Interviewer: The target is a phage baseplate assembly protein from Gammaproteobacteria, or possibly one domain of it. Its sequence is: MSSASGAAVEGESHLKQSIEDILLTPVGSRLMRREYGSALFSLLDQPDNEVTRLRLISAAVIALWKWEPRITPTQITFESVAQGARTMTISAQRSDSLSAITTDITI

The starting design is a 75-residue minibinder: DDEFIDFLARQAAEILVKYYDEDEAREFLTDVFRKIFSDDDDDDDDDDDDFDDDMEEIVEELVDKAIEEIKKLKR

The two are predicted to dock like this:
Amino acid sequence: MSSASGAAVEGESHLKQSIEDILLTPVGSRLMRREYGSALFSLLDQPDNEVTRLRLISAAVIALWKWEPRITPTQITFESVAQGARTMTISAQRSDSLSAITTDITI
Amino acid sequence: DDEFIDFLARQAAEILVKYYDEDEAREFLTDVFRKIFSDDDDDDDDDDDDFDDDMEEIVEELVDKAIEEIKKLKR
């Protein structure tokens, strides 16, 4: 679903929605596109340490590399919240306009 | 693509320089990236040696770049 405002730059909103959809869709969960998505969910039960964070970053970048080639990530950071939940912030540069996009997801 | 590879290498180096020497980091990174790039065997408990040459080349490039970044950080 698009952003709540509806007044944002439509190309940027579509890219943010694509990034969120790719990262929040477990691989194998779509019947018609089983390869689509990310392996992030298979990593969520692992201990919260720096090895797991490297695996999470790698899974996110590879999913975006496969499914959203219009962006290049420039920064991925994590912030732990209560109960093992994490907020992942993705900053990326658009290949077509050189503008920056930043979005965050909770995993 | 070179920009994704550069980004991953830098992220890995900043984490690993704190904990590993270069030989340990190379072994760790090779294992992590091989598992991530070999996504067609993650539904099975068994791994086959079907890791193709193109993916192996990407893993080697990622590892080599990460080790170079670790060297820069330790200077």

Where does it sit?

Designer: Mainly along a target helix carrying Leu54, Val61, Ile62 and Trp65 among charged neighbours, and on a strand from Ile71 to Ile76. All structures and binding effects here are computed, not measured.

Interviewer: The first candidate is Ile15Lys. In binder helix 1, Ile15 rests against target Glu50 and Leu54. Would the edit help or hurt?

Designer: It is predicted to hurt, and no reliable pose emerges. Lysine may place an unwelcome positive charge near target Arg53.

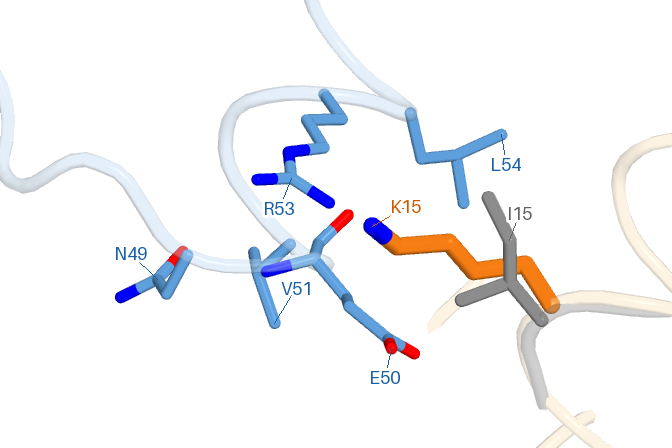
Ile15Lys is overlaid on the earlier pose near target Glu50, Arg53 and Leu54, with the old side chain gray, the new one orange and target residues blue. Each close-up shows one of several predicted models, with close polar atoms joined by dashes; the text counts only contacts that most of the models share.

Interviewer: Next is Ile15Gln/Ile36Val/Phe37Tyr/Asp39Lys. In binder helix 2, Ile36 touches target Ser58 and Ile62, Phe37 touches Ile62 and Trp65, and Asp39 forms a salt bridge with Lys66. Would this be preferred over the running best?

Designer: No, the starting design is predicted to bind better. The candidate's placement is uncertain. Reversing the charge facing target Lys66 could contribute, but the four edits cannot be separated.

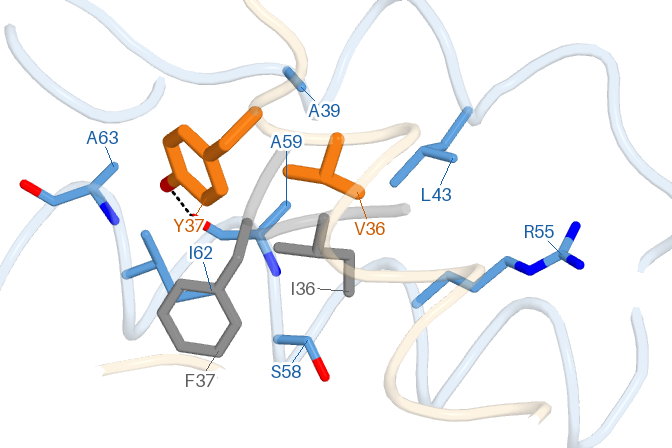
Ile36Val and Phe37Tyr are shown with target Arg55, Ser58 and Ile62.

Interviewer: Gln11Phe/Ile15Phe/Phe28Gly/Phe37Asp again replaces Ile15 and Phe37. Binder Gln11 grazes target Ile57 and Ile76, while Phe28 covers target Val51 and Leu54. Does this bind less well?

Designer: Yes, less well by prediction, with no dependable pose. Glycine removes a side chain and aspartate puts charge on a nonpolar patch, losses the new rings may not offset.

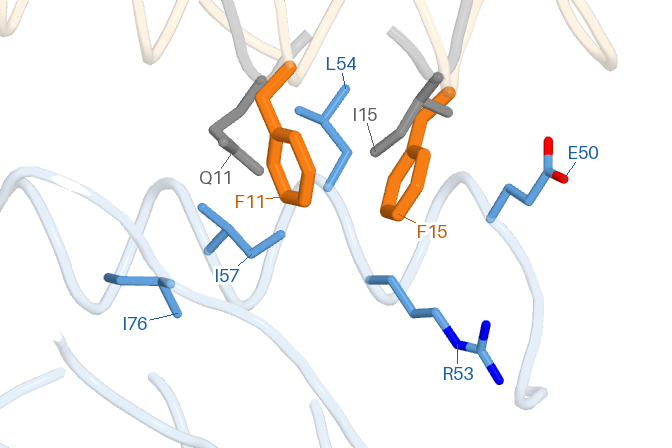
Ile15Phe and Gln11Phe appear with target Leu54, Ile57 and Ile76.

Interviewer: Binder Phe7, in helix 1, lies against target Val61 and the strand from Pro73 to Ile76. What is the net effect of Phe7Tyr?

Designer: A net loss in predicted binding, and the pose becomes doubtful. Tyrosine adds only a hydroxyl, so this spot may lack room or a hydrogen-bond partner for it.

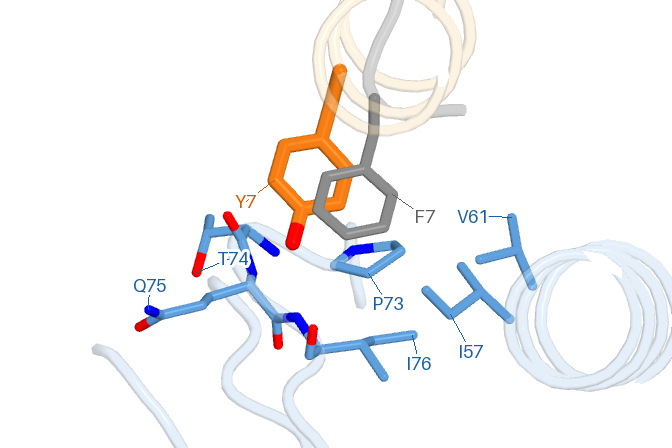
Phe7Tyr is overlaid on the earlier pose beside target Val61 and Pro73 to Ile76.

Interviewer: Ile15Asn/Tyr20Val changes the Ile15 contact with target Glu50 and Leu54, plus a binder loop residue that brushes target Val51. Is binding lower or higher?

Designer: Lower, as computed, with no trustworthy contacts to inspect. Both side chains lose nonpolar surface, and either could be responsible.

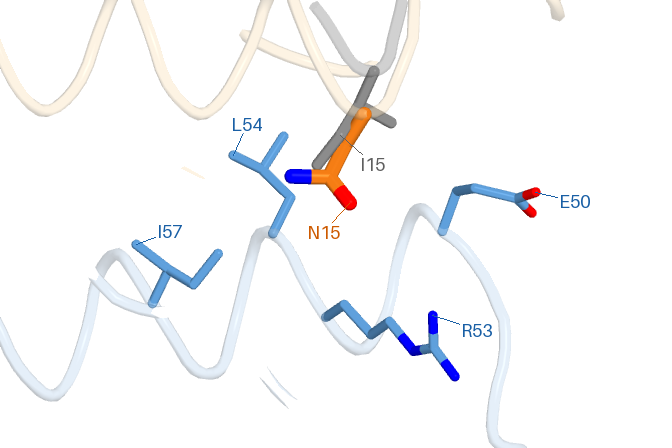
Ile15Asn is shown among target Glu50, Arg53, Leu54 and Ile57.

Interviewer: Phe7Lys/Ile15Gln/Val32Gln/Ile36Val revisits three contact positions and adds binder Val32, which leans on target Arg55. Explain what it does.

Designer: It impairs modelled binding and leaves the pose unresolved. Swapping the strand-facing ring for a charge is a plausible cause, though nothing isolates it.

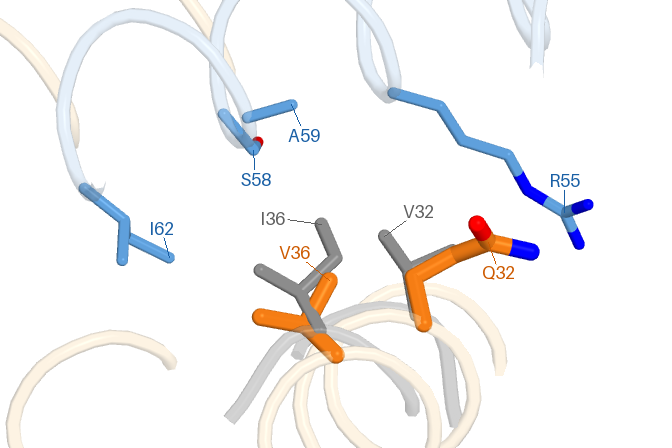
Ile36Val and Val32Gln are overlaid on the earlier pose near target Arg55, Ser58 and Ile62.

Interviewer: Ile15Ala/Tyr20Lys returns to the binder pair facing target Glu50, Val51 and Leu54. Would it help or hurt?

Designer: Hurt, according to the prediction, which cannot place it reliably. Alanine offers less packing surface and lysine replaces a ring with a charge, so this end may loosen.

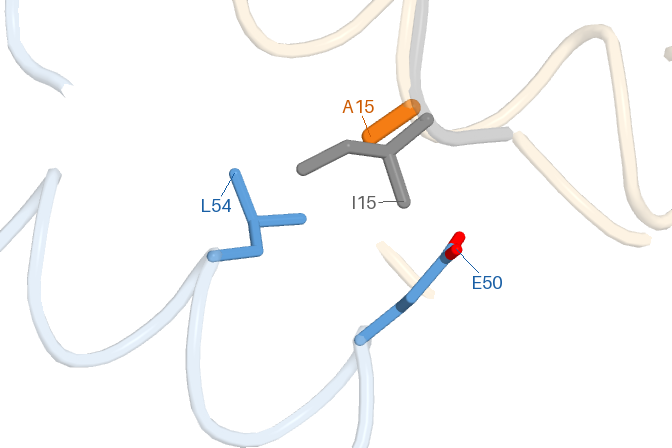
Ile15Ala is overlaid on the earlier pose beside target Glu50 and Leu54.

Interviewer: Binder Leu8, in helix 1, sits against target Ser58 and Val61. Would Leu8Arg be preferred over the running best?

Designer: No, the running best has better predicted binding. No convincing pose appears, probably because arginine is long and costly to bury against a largely nonpolar surface.

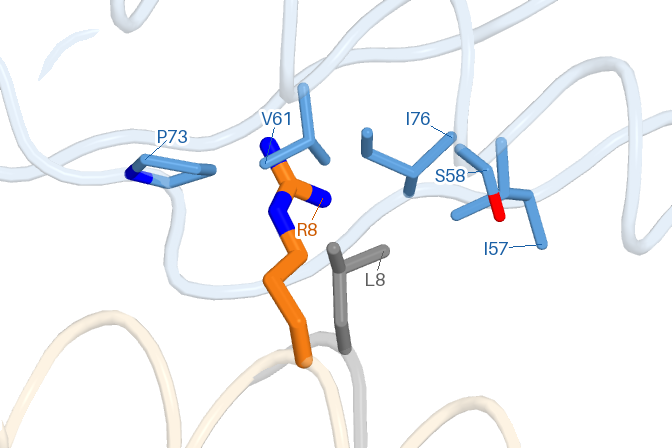
Leu8Arg is overlaid on the earlier pose near target Ile57, Ser58 and Val61.

Interviewer: Phe7Tyr/Leu29Glu changes the strand-facing ring and binder Leu29, which skims target Leu54. Does it bind less well?

Designer: Yes, it is expected to, and its placement is unclear. Phe7Tyr is already unfavorable alone, so I can say only that Leu29Glu does not rescue it. The starting design remains the running best.

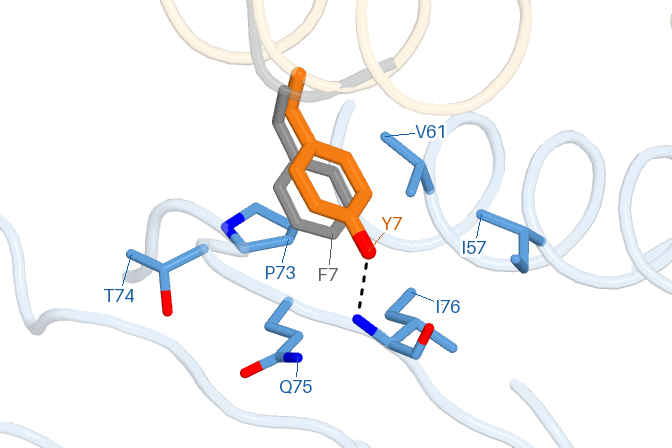
Phe7Tyr appears with target Ile57, Val61 and Pro73 to Ile76.

Interviewer: Asp6Ser/Asp40Val replaces acids in binder helices 1 and 2, neither in steady contact with the target. What is the net effect?

Designer: A net gain in predicted binding, so both edits carry forward. Val40 lies against target Lys66 and makes a backbone hydrogen bond to it, while Ser6 has no lasting contact. Binder Leu8 also reaches target Ile62, although binder Asp43 approaches the like-charged target Glu35. The added packing may explain the gain, but neither edit is isolated.

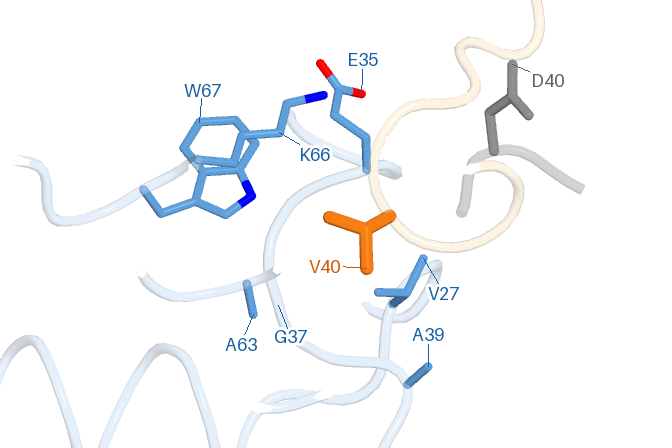
Asp40Val is shown near target Ala63, Lys66 and Trp67, with the old binder overlaid on the new pose.

Interviewer: Binder Ala12, in helix 1, touches target Leu54. Is binding lower or higher after Ala12Gly?

Designer: Far lower in the prediction, with no credible pose, so alanine stays. Glycine removes the contacting methyl group and tends to destabilize helices, and both effects may matter.

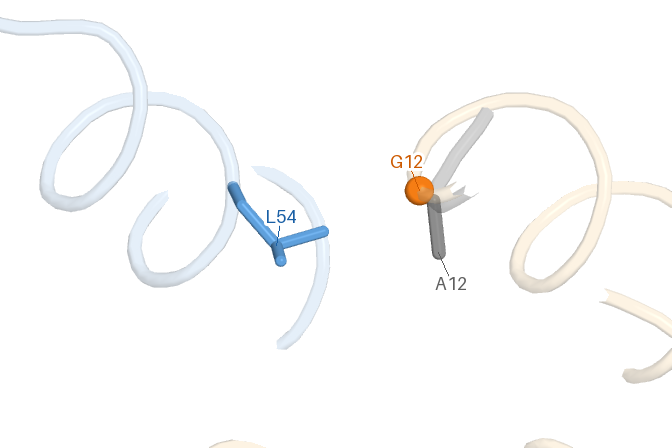
Ala12Gly is shown beside target Leu54.

Interviewer: Binder Phe51 sits in a loop without a steady target contact. Explain what Phe51Tyr does.

Designer: It leaves predicted binding essentially unchanged and is not kept. Tyr51 finds no stable partner either. Binder Asp43 is no longer close to target Glu35, with no evident benefit.

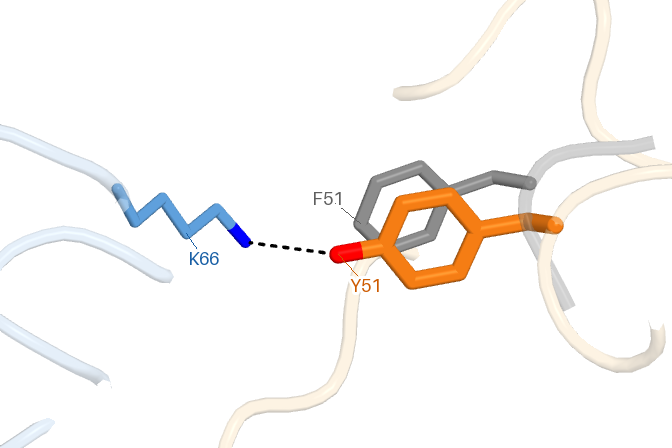
Phe51Tyr is shown with target Lys66.

Interviewer: In the running best, Phe28 on binder helix 2 touches target Val51 and Arg55. Would Phe28Ile help or hurt?

Designer: It is predicted to help, and it is kept. Ile28 retains only the Val51 contact. Binder Ile15 now reaches target Arg53, and binder Tyr20 packs against and hydrogen-bonds to target Glu50. That glutamate loses its salt bridge with binder Lys18 and hydrogen bond with binder Tyr19. A smaller, still hydrophobic side chain may let this end settle differently.

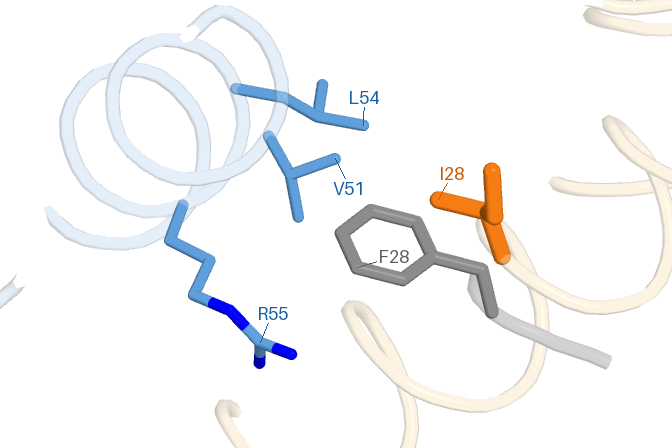
Phe28Ile appears with target Val51, Leu54 and Arg55.

Interviewer: Asp53, in binder helix 3, has no persistent target contact. Would Asp53Pro be preferred?

Designer: No, neither is predicted to bind better, so aspartate stays. Proline also sits clear of the target, which probably explains the tie, although binder Phe4 loses contact with target Ile71.

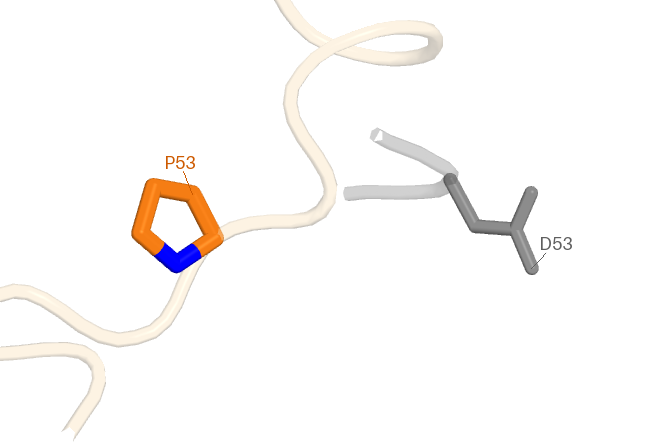
Asp53Pro is shown with the old binder overlaid on the new pose and no target residue close enough to draw.

Interviewer: Consider Asp1Glu/Leu8Ala/Leu16Val/Asp31Tyr. Binder Asp1 grazes target Trp65, and Leu8 covers target Ser58, Val61 and Ile62. Binder Leu16 touches target Leu54, and Asp31 forms a salt bridge with target Arg55. Does this bind less well?

Designer: Yes, far less well as modelled, and it is dropped. With no reliable pose, I can only infer that shortening two leucines and removing a salt bridge sacrifices too much together.

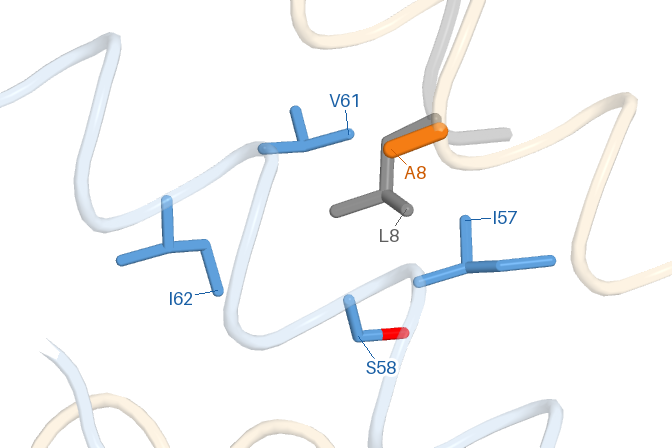
Leu8Ala is shown with target Ile57, Ser58, Val61 and Ile62.

Interviewer: Asp1Ser changes only that terminal binder residue brushing target Trp65. Is binding lower or higher?

Designer: Higher, by prediction, so it joins the running best. Serine touches Trp65 just as lightly, and the contacts do not explain the gain.

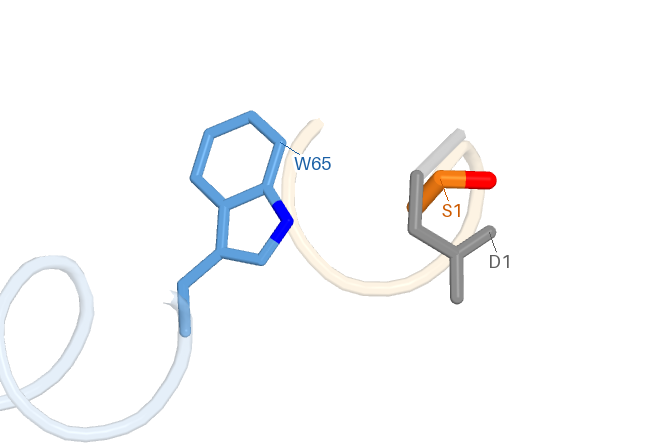
Asp1Ser is shown beside target Trp65.

Interviewer: Take Gln11Ala/Ile15Glu/Ile36Ala/Asp43Pro. Binder Gln11 skims target Ile57 and Ile76, and Ile15 meets target Glu50, Arg53 and Leu54. Binder Ile36 covers target Arg55, Ser58, Ala59 and Ile62, while the loop's Asp43 has no steady partner. Explain what this does.

Designer: It enhances predicted binding, and all four edits carry forward. Glu15 lies against target Arg53 and Ile57 and forms a salt bridge with Arg53. Ala11 only grazes target Ile57, Ala36 brushes target Ser58 and Ile62, and Pro43 has no lasting contact. Binder Leu8 loses target Ile62.

The charge pair may outweigh the lost packing, and none of the earlier replacements for Ile15 is negative. However, those were made on the starting design, and glutamate arrives with three other edits, so it cannot take sole credit.

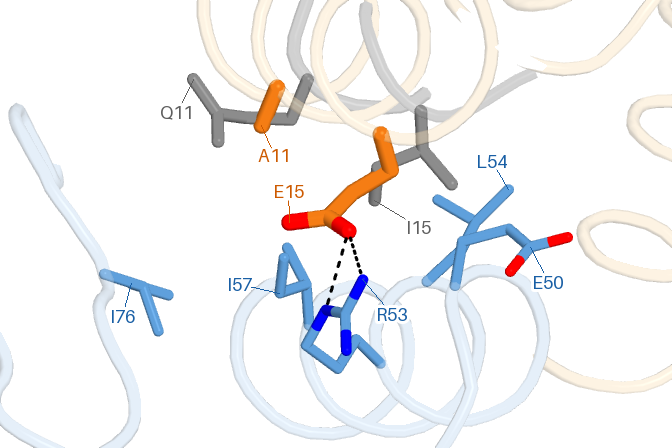
Ile15Glu and Gln11Ala appear with target Arg53, Leu54, Ile57 and Ile76.

Interviewer: Which design is best overall?

Designer: That one, carrying Asp1Ser/Asp6Ser/Gln11Ala/Ile15Glu/Phe28Ile/Ile36Ala/Asp40Val/Asp43Pro. It is predicted to bind far better than the start, with a confidently modelled interface. Its sequence is: SDEFISFLARAAAEELVKYYDEDEAREILTDVFRKAFSDVDDPDDDDDDDFDDDMEEIVEELVDKAIEEIKKLKR

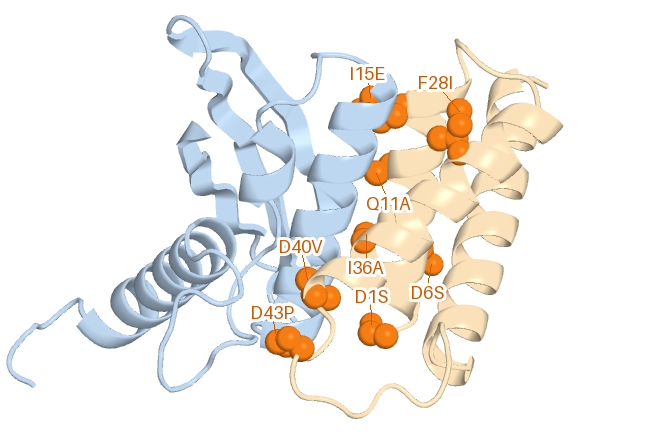
The final complex shows the target in pale blue and the binder in pale orange, with side chains that differ from the start as orange spheres.

Interviewer: What does this target want from a binder?

Designer: The predictions favor a hydrophobic centre. On binder helix 1, Phe4 covers target Trp65 and the strand, Phe7 spans target Val61 and the strand, Leu8 meets Val61, and Ala12 and Leu16 meet target Leu54. On helix 2, Phe37 covers target Ile62 and Trp65, Val40 now rests on Ile62, and isoleucine at position 28 is preferred to phenylalanine beside target Val51.

Around that centre, the favored design has matched polar partners: binder Glu15 with target Arg53, Asp31 with Arg55, Tyr20 with Glu50, and Glu3 with Thr72.

Single edits argue against a ring hydroxyl at binder position 7, a positive charge at 8 or 15, and glycine at 12. The predictions also lean toward keeping Leu16, Tyr20, Asp31 and Phe37, though less firmly, because those change only alongside other edits.